Nanobody variants against a Methanomicrobiales nucleotidyltransferase domain-containing protein

Target sequence: MTDSALSRIIDVVVRTLDPDTIILFGSRARGDAREDSDFDICVLKDGITKRRPLARKLYRALYGVGAPVELIVETPGVFVKNKDNPHLIYRDIARYGKVVYEKPHTG

Starting nanobody (VHH): QWQLVESGGGLVQAGGSLRLSCTASGFTSSLITTGWYRQTAGNEREWVAFIFDNGNTFNADSVKGRFTISRDNAKNTVYLQMNSLKPEDTAVYYCAAQTKDSFRLSWGQGTPVTVSS

A model of the two together, with the target as the first chain:
């Protein structure tokens, strides 16, 4: 069940905005999730100018995926700049997150 | 220097099975995600399956019920058991791994799989 939900979430996110990276974090990445826990998903995409419209687009695309999803949408640059900041969620994502998708290098 | 070495690829008839292996060596940090991706000619590389350091596994919908990822810690090896293979599964299969302090994947060189109709 949770296996299938993560697969659907990844597929929807990839089709919707062609991200650079998808990172699973929170309780499901740590292994202490309950069956009804949210999927905490960080989506990194270069070239984002407005994050809130993209997040809304993703939430709409994820409707009916069969599990609650909490999204963070960010650029790789801002994420890397803030990954060591103890006051921001980015540190937690960088320390404990599991990369579940990376766009292939187009070289 | 680290390595991810894939093996087990080859030619197989539709309906057949293969087991891919990915052996990791030389990493200075522990691996927290290891998995398989595949790429067909002219297409983007797509996700197939992962296994996390806590043992949880995840499969793409396109291979669910047919492919199984597993790990042998004694051999530092992750396997992809591929059953009920279809011509659509023809691709180069890449092993990828994430180390503890990274949000990027380290990639193997790939092992070709061809499924004939």
């Amino acid at each position: 069940m949770t296996d299938s939900a993560l697969s659907r979430i990844i597929d929807v996110v990839v089709r919707t905005l062609d991200p650079d990276t998808i990172i699973l974090f929170g309780s499901r990445a740590r292994g202490d999730a309950r069956e009804d826990s949210d999927f905490d998903i960080c989506v990194l995409k270069d070239g984002i100018t407005k994050r809130r419209p993209l997040a809304r687009k993703l939430y709409r695309a994820l409707y009916g995926v069969g599990a609650p999803v909490e999204l963070i949408v960010e650029t790789p640059g801002v994420f890397v700049k803030n990954k060591d900041n103890p006051h921001l969620i980015y540190r937690d994502i960088a320390r404990y997150g599991k990369v579940v998708y990376e766009k292939p290098h187009t070289g | 220097q680290w390595q991810l070495v894939e093996s087990g690829g080859g030619l197989v008839q539709a309906g057949g099975s293969l087991r891919l292996s990915c052996t990791a060596s030389g990493f200075t940090s522990s691996l927290i995600t290891t998995g398989w991706y595949r790429q067909t000619a002219g297409n983007e590389r797509e996700w197939v399956a992962f296994i996390f350091d806590n043992g949880n596994t995840f499969n793409a919908d396109s291979v669910k019920g047919r492919f199984t990822i597993s790990r042998d810690n004694a051999k530092n090896t992750v396997y992809l058991q591929m059953n009920s293979l279809k011509p659509e599964d023809t691709a180069v299969y890449y092993c990828a791994a994430q180390t503890k302090d990274s949000f990027r994947l380290s990639w193997g060189q790939g092992t070709p799989v061809t499924v004939s109709s």

The site on the target combines an N-terminal helix bearing Leu6, Ser7, Ile10 and Asp11 with a strand running from Lys98 to Glu102. Leu24, Phe79 and Pro104 also lie in the site. Residues are numbered sequentially along each chain, not by an antibody scheme. All structures and binding outcomes here are computed rather than measured.

Each variant is made from the current lead, initially the starting nanobody, and compared with it. Edits always refer to the binder.

How would you characterise the impact of L105F, in CDR3, on the bound state?

Result: The modelled bound state is stabilised, and this variant becomes the current lead. Like leucine, Phe105 rests against target Val99 and Glu102 and makes a backbone hydrogen bond to Glu102, but it also reaches target Tyr101. The broader ring probably covers the strand better. Elsewhere, binder Thr33 gains a hydrogen bond to the backbone of target Val99.

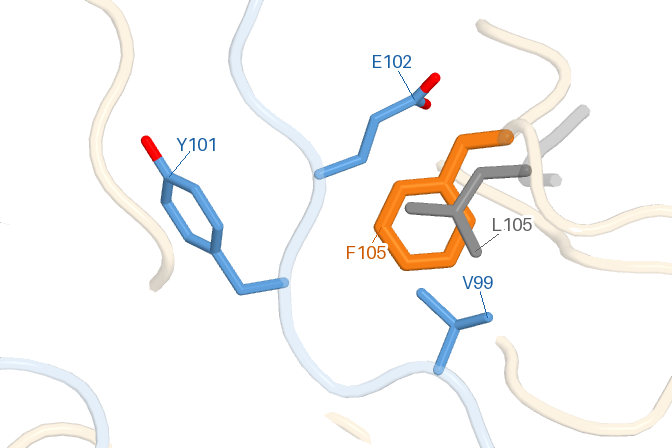
L105F beside target Val99, Tyr101 and Glu102, with the old side chain gray, the new one orange and target residues blue. Dashes in these pictures mark polar contacts in a single prediction; the text goes by what most predictions agree on, which may be fewer bonds.

Does F52Q, in CDR2, push affinity up or down?

Result: Predicted affinity goes far down. Phe52 lies against target Leu24, Lys98 and Val100, whereas the variant cannot be placed reliably on the target. A polar amide seems a poor match for this largely nonpolar patch.

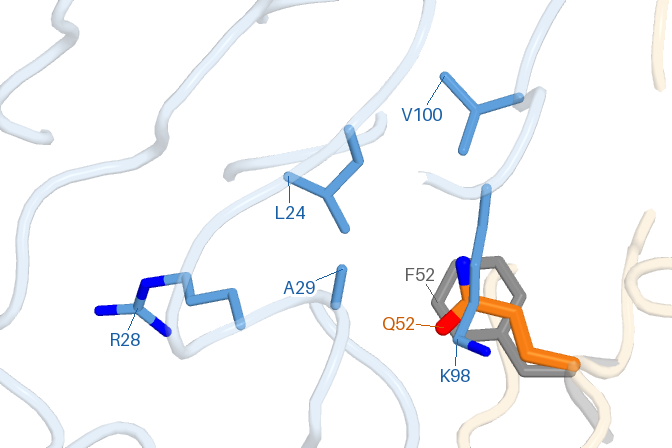
F52Q laid onto the earlier design's pose, near target Leu24, Lys98 and Val100.

Is binding better after F105K, in CDR3, or not?

Result: It is predicted to be far worse. No dependable complex emerges. Lysine might be expected to pair with target Glu102, but losing the nonpolar cover over target Val99 and Tyr101 apparently matters more.

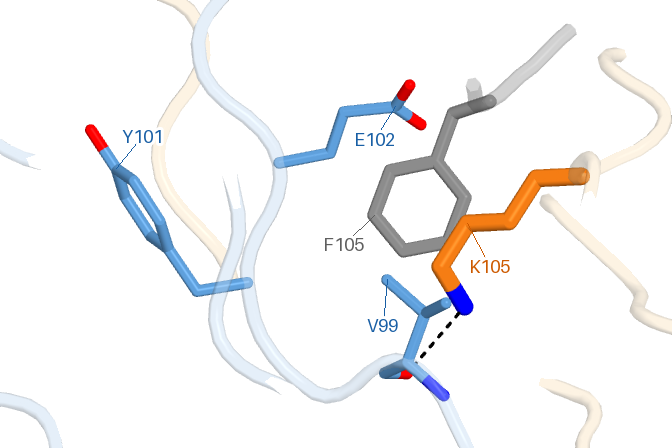
F105K beside target Val99, Tyr101 and Glu102.

Does the F58Y variant, edited in CDR2, still hold onto the target as well as before?

Result: Yes, and even better in the prediction, so F58Y joins the current lead. The ring stays against target Leu6, Ile10 and Val100, while the added hydroxyl hydrogen-bonds to the backbone of Val100. The gain likely comes from adding a polar anchor without giving up packing.

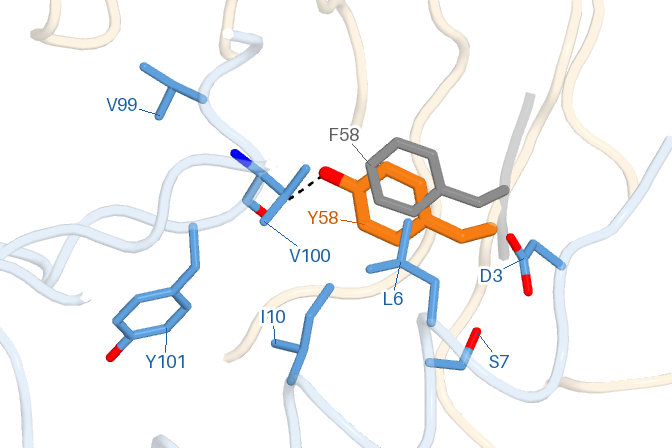
F58Y among target Leu6, Ser7, Ile10 and Val100.

Quick check on T57Y, in CDR2: gain, loss, or wash?

Result: A predicted wash, so Thr57 stays. Threonine hydrogen-bonds with target Met1, Thr2 and Asp3, while tyrosine only grazes Met1 and Thr2. Binder Tyr58 also loses its hydrogen bond. New packing of binder Phe50 against target Ile10 and Val100 may offset these losses.

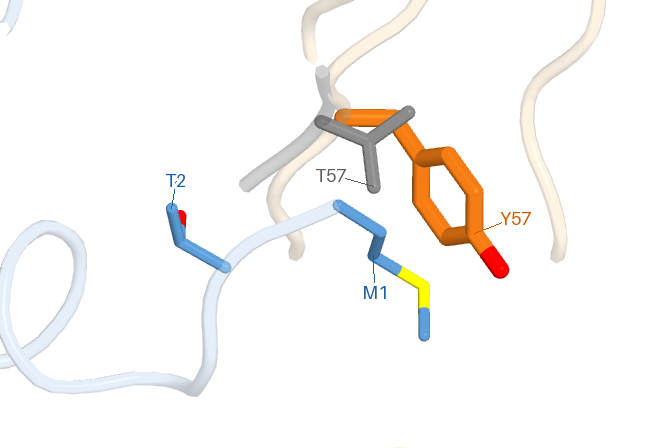
T57Y beside target Met1 and Thr2.

In your view, is N59H, in CDR2, a gain or a loss for binding?

Result: A loss, as computed. Asn59 makes a backbone hydrogen bond to target Ser7, which histidine scarcely contacts. Binder Trp47 also loses its packing against target Asp11 and Tyr101. The bulkier side chain may shift how the binder sits against the helix.

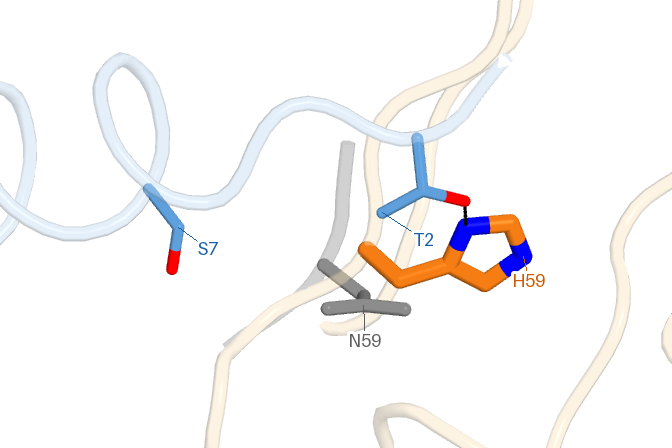
N59H near target Thr2 and Ser7.

What does F103Y, in CDR3, do to the bound state?

Result: Its predicted stability is essentially unaltered, and Phe103 stays. Phenylalanine contacts target Ile23, Phe79, Ala94 and Val99, while tyrosine meets Phe79, Val80 and Lys83. This region seems to accept either ring, trading one set of contacts for another, and the hydroxyl adds no hydrogen bond to the target.

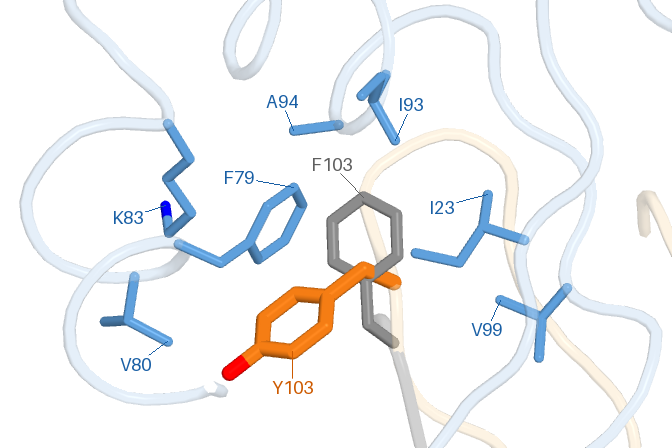
F103Y among target Ile23, Phe79, Val80, Lys83, Ala94 and Val99.

Would you expect Y58D, in CDR2, to move affinity up or down?

Result: Sharply down in the model, with no trustworthy bound arrangement. Aspartate lacks the ring that covers target Leu6, Ile10 and Val100 and is probably too short to reach the Val100 backbone. Burying its charge there would also be costly.

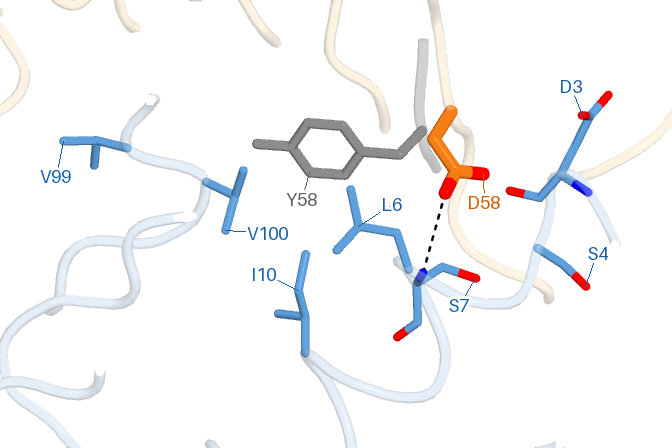
Y58D near target Asp3, Leu6, Ile10 and Val100.

Is binding improved by R104D, in CDR3, or not?

Result: No, it is predicted to be much worse. Arg104 forms a salt bridge with target Glu102, and the variant finds no convincing fit. Reversing the charge plausibly turns attraction into repulsion.

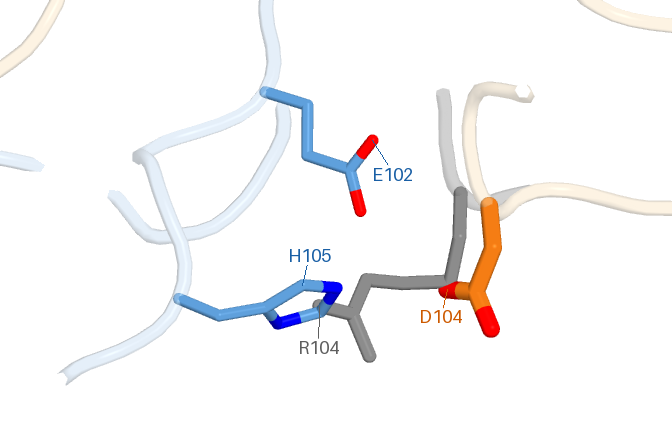
R104D near target Glu102 and His105.

With Y58F and N59Y together in CDR2, does the binder hold on as well as before?

Result: No, its predicted hold is far weaker. Phe58 touches target Asp3 and Leu6 but gives up Ile10 and Val100, including the hydrogen bond. Tyr59 loses the backbone bond to target Ser7. Both edits probably contribute, though their shares cannot be separated.

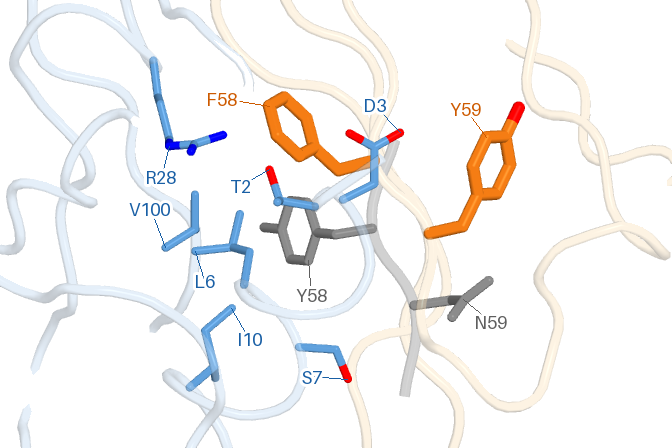
Y58F and N59Y near target Asp3, Leu6, Ser7, Ile10 and Val100.

Y58I in CDR2 with F105N in CDR3: gain, loss, or wash?

Result: A large predicted loss, leaving the binder's placement uncertain. Isoleucine cannot supply tyrosine's hydrogen bond to target Val100, and asparagine offers little nonpolar surface to target Val99 and Tyr101. Either edit, or both, could be responsible.

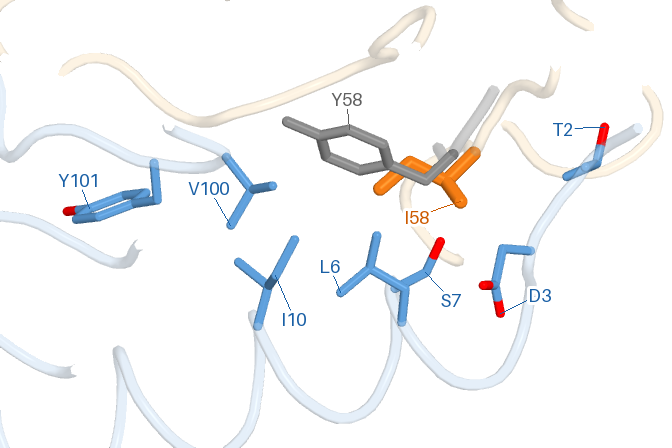
Y58I laid onto the earlier design's pose, near target Leu6, Ile10 and Val100.

Would you call F52L with N56T, both in CDR2, a gain or a loss for binding?

Result: A computed gain, and both edits enter the current lead. Phe52 sits against target Leu6, Leu24, Lys98 and Val100, while Leu52 only brushes the last three. Asn56 has faint contact with target Met1, and Thr56 with Met1, Asp3 and Leu6. Binder Tyr58 gains target Ser7 and binder Phe103 gains target Lys83, but other contacts disappear. The contacts do not clearly explain the gain, and neither edit can be credited alone.

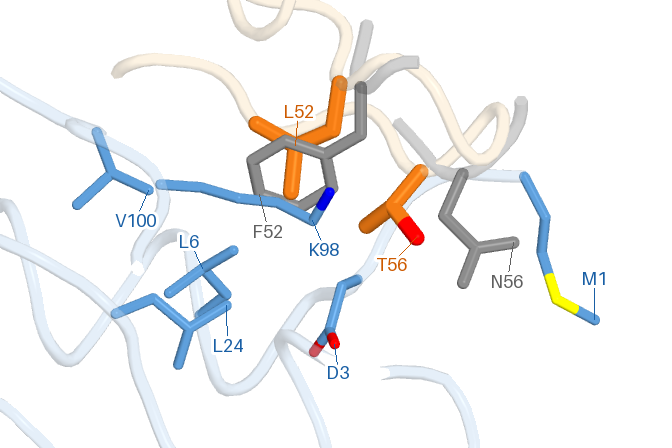
F52L and N56T near target Met1, Leu6, Leu24, Lys98 and Val100.

How do I32T in CDR1 and Y58F in CDR2 together affect the bound state?

Result: The modelled bound state is strongly destabilised. Ile32 leans on target Lys98, whereas Thr32 makes no consistent contact. Phe58 keeps the ring's packing but loses the hydrogen bond to target Val100. This fits the earlier preference for tyrosine, although the smaller, more polar Thr32 may share the blame.

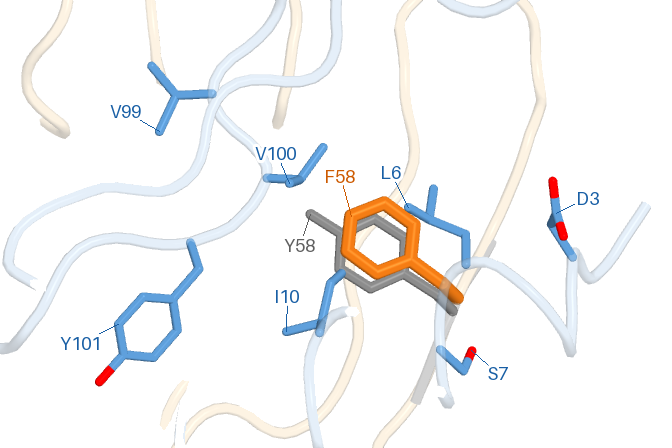
Y58F among target Leu6, Ser7, Ile10 and Val100.

Do T33I in CDR1 and F103D in CDR3 push affinity up or down?

Result: Far down by prediction, with no reliable complex. Isoleucine lacks the hydroxyl that lets Thr33 bond to the backbone of target Val99. Aspartate puts a charge where the Phe103 ring meets target Phe79 and Lys83. Either change could account for the drop.

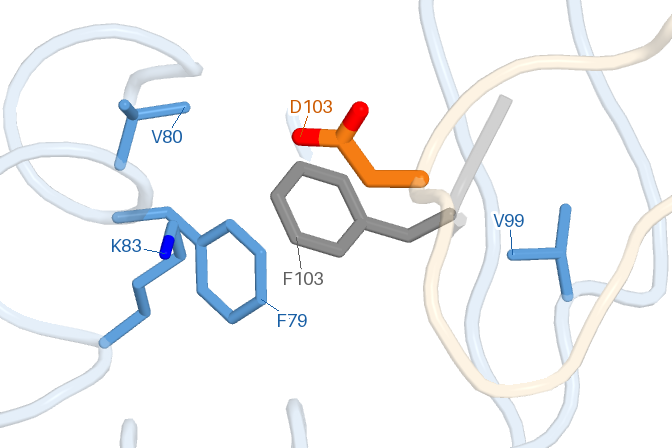
F103D laid onto the earlier design's pose, near target Phe79, Val80, Lys83 and Val99.

Is binding better after Q98G and F105W, both in CDR3, or not?

Result: It is expected to be far worse, and the model settles on no clear binding position. Glycine removes the side chain that contacts target Val99 and hydrogen-bonds to its backbone, and it may loosen the loop. Tryptophan could crowd the strand where Phe105 fits, but this pair does not isolate that effect.

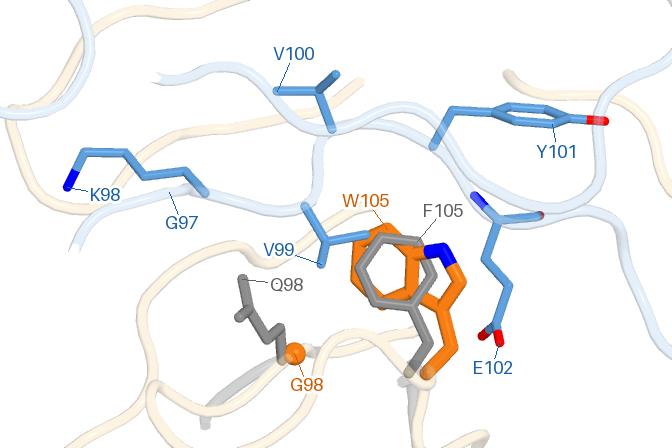
Q98G and F105W laid onto the earlier design's pose, along target Gly97 to Glu102.

Does the G55M variant, edited in CDR2, hold onto the target as well as before?

Result: Yes, about as well in the prediction, and the current lead keeps Gly55. Both residues merely skim target Met1, so the longer side chain apparently finds little to grip.

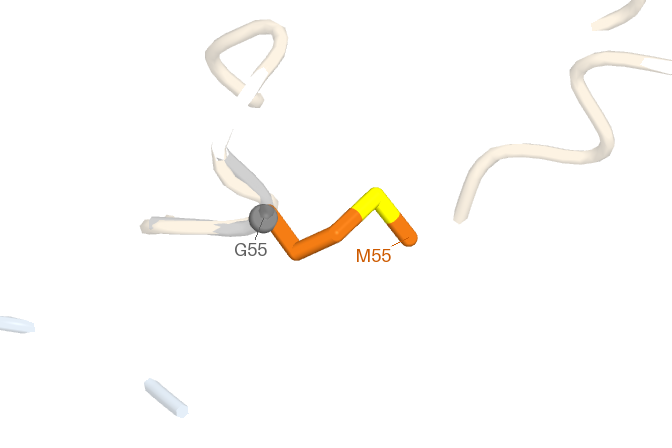
G55M, with no target residue close enough to be drawn.

The best design overall carries F52L, N56T, F58Y and L105F, and is predicted to bind far better than the starting nanobody.

Final sequence: QWQLVESGGGLVQAGGSLRLSCTASGFTSSLITTGWYRQTAGNEREWVAFILDNGTTYNADSVKGRFTISRDNAKNTVYLQMNSLKPEDTAVYYCAAQTKDSFRFSWGQGTPVTVSS

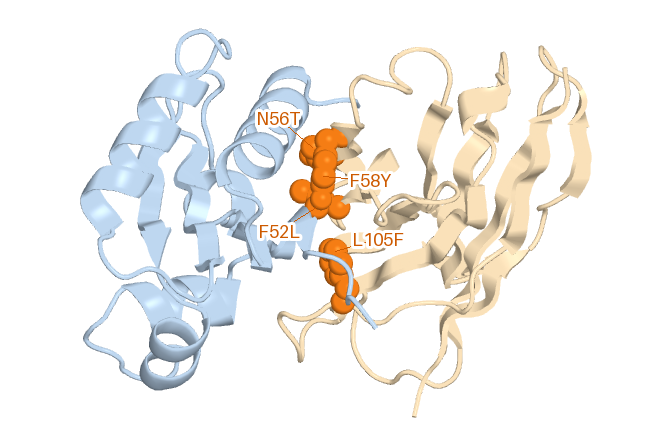
The whole final complex, with the target pale blue, the binder pale orange and side chains that differ from the start as orange spheres.

The predictions favor a binder that covers the nonpolar surface of the target's helix and strand while hydrogen-bonding to the strand's backbone. Binder Tyr58 does both, covering target Leu6 and Ile10 and bonding to Val100. Binder Phe105 spreads its ring over target Val99, Tyr101 and Glu102. Position 52 appears to need a nonpolar side chain, though not necessarily a ring, and position 103 accepts phenylalanine or tyrosine. Arginine is favored over aspartate at 104, opposite target Glu102.

Binder Ile32, against target Lys98, and binder Thr33 and Gln98, bonded to target Val99, look worth keeping, though their evidence comes from paired edits. Framework Tyr37, Arg45, Trp47 and Trp107 add contacts that no variant tests directly. The predictions argue against glutamine at 52, aspartate at 58 or 104, lysine at 105 and rings in place of Asn59, and they show no benefit from the larger side chains tried at 55 and 57.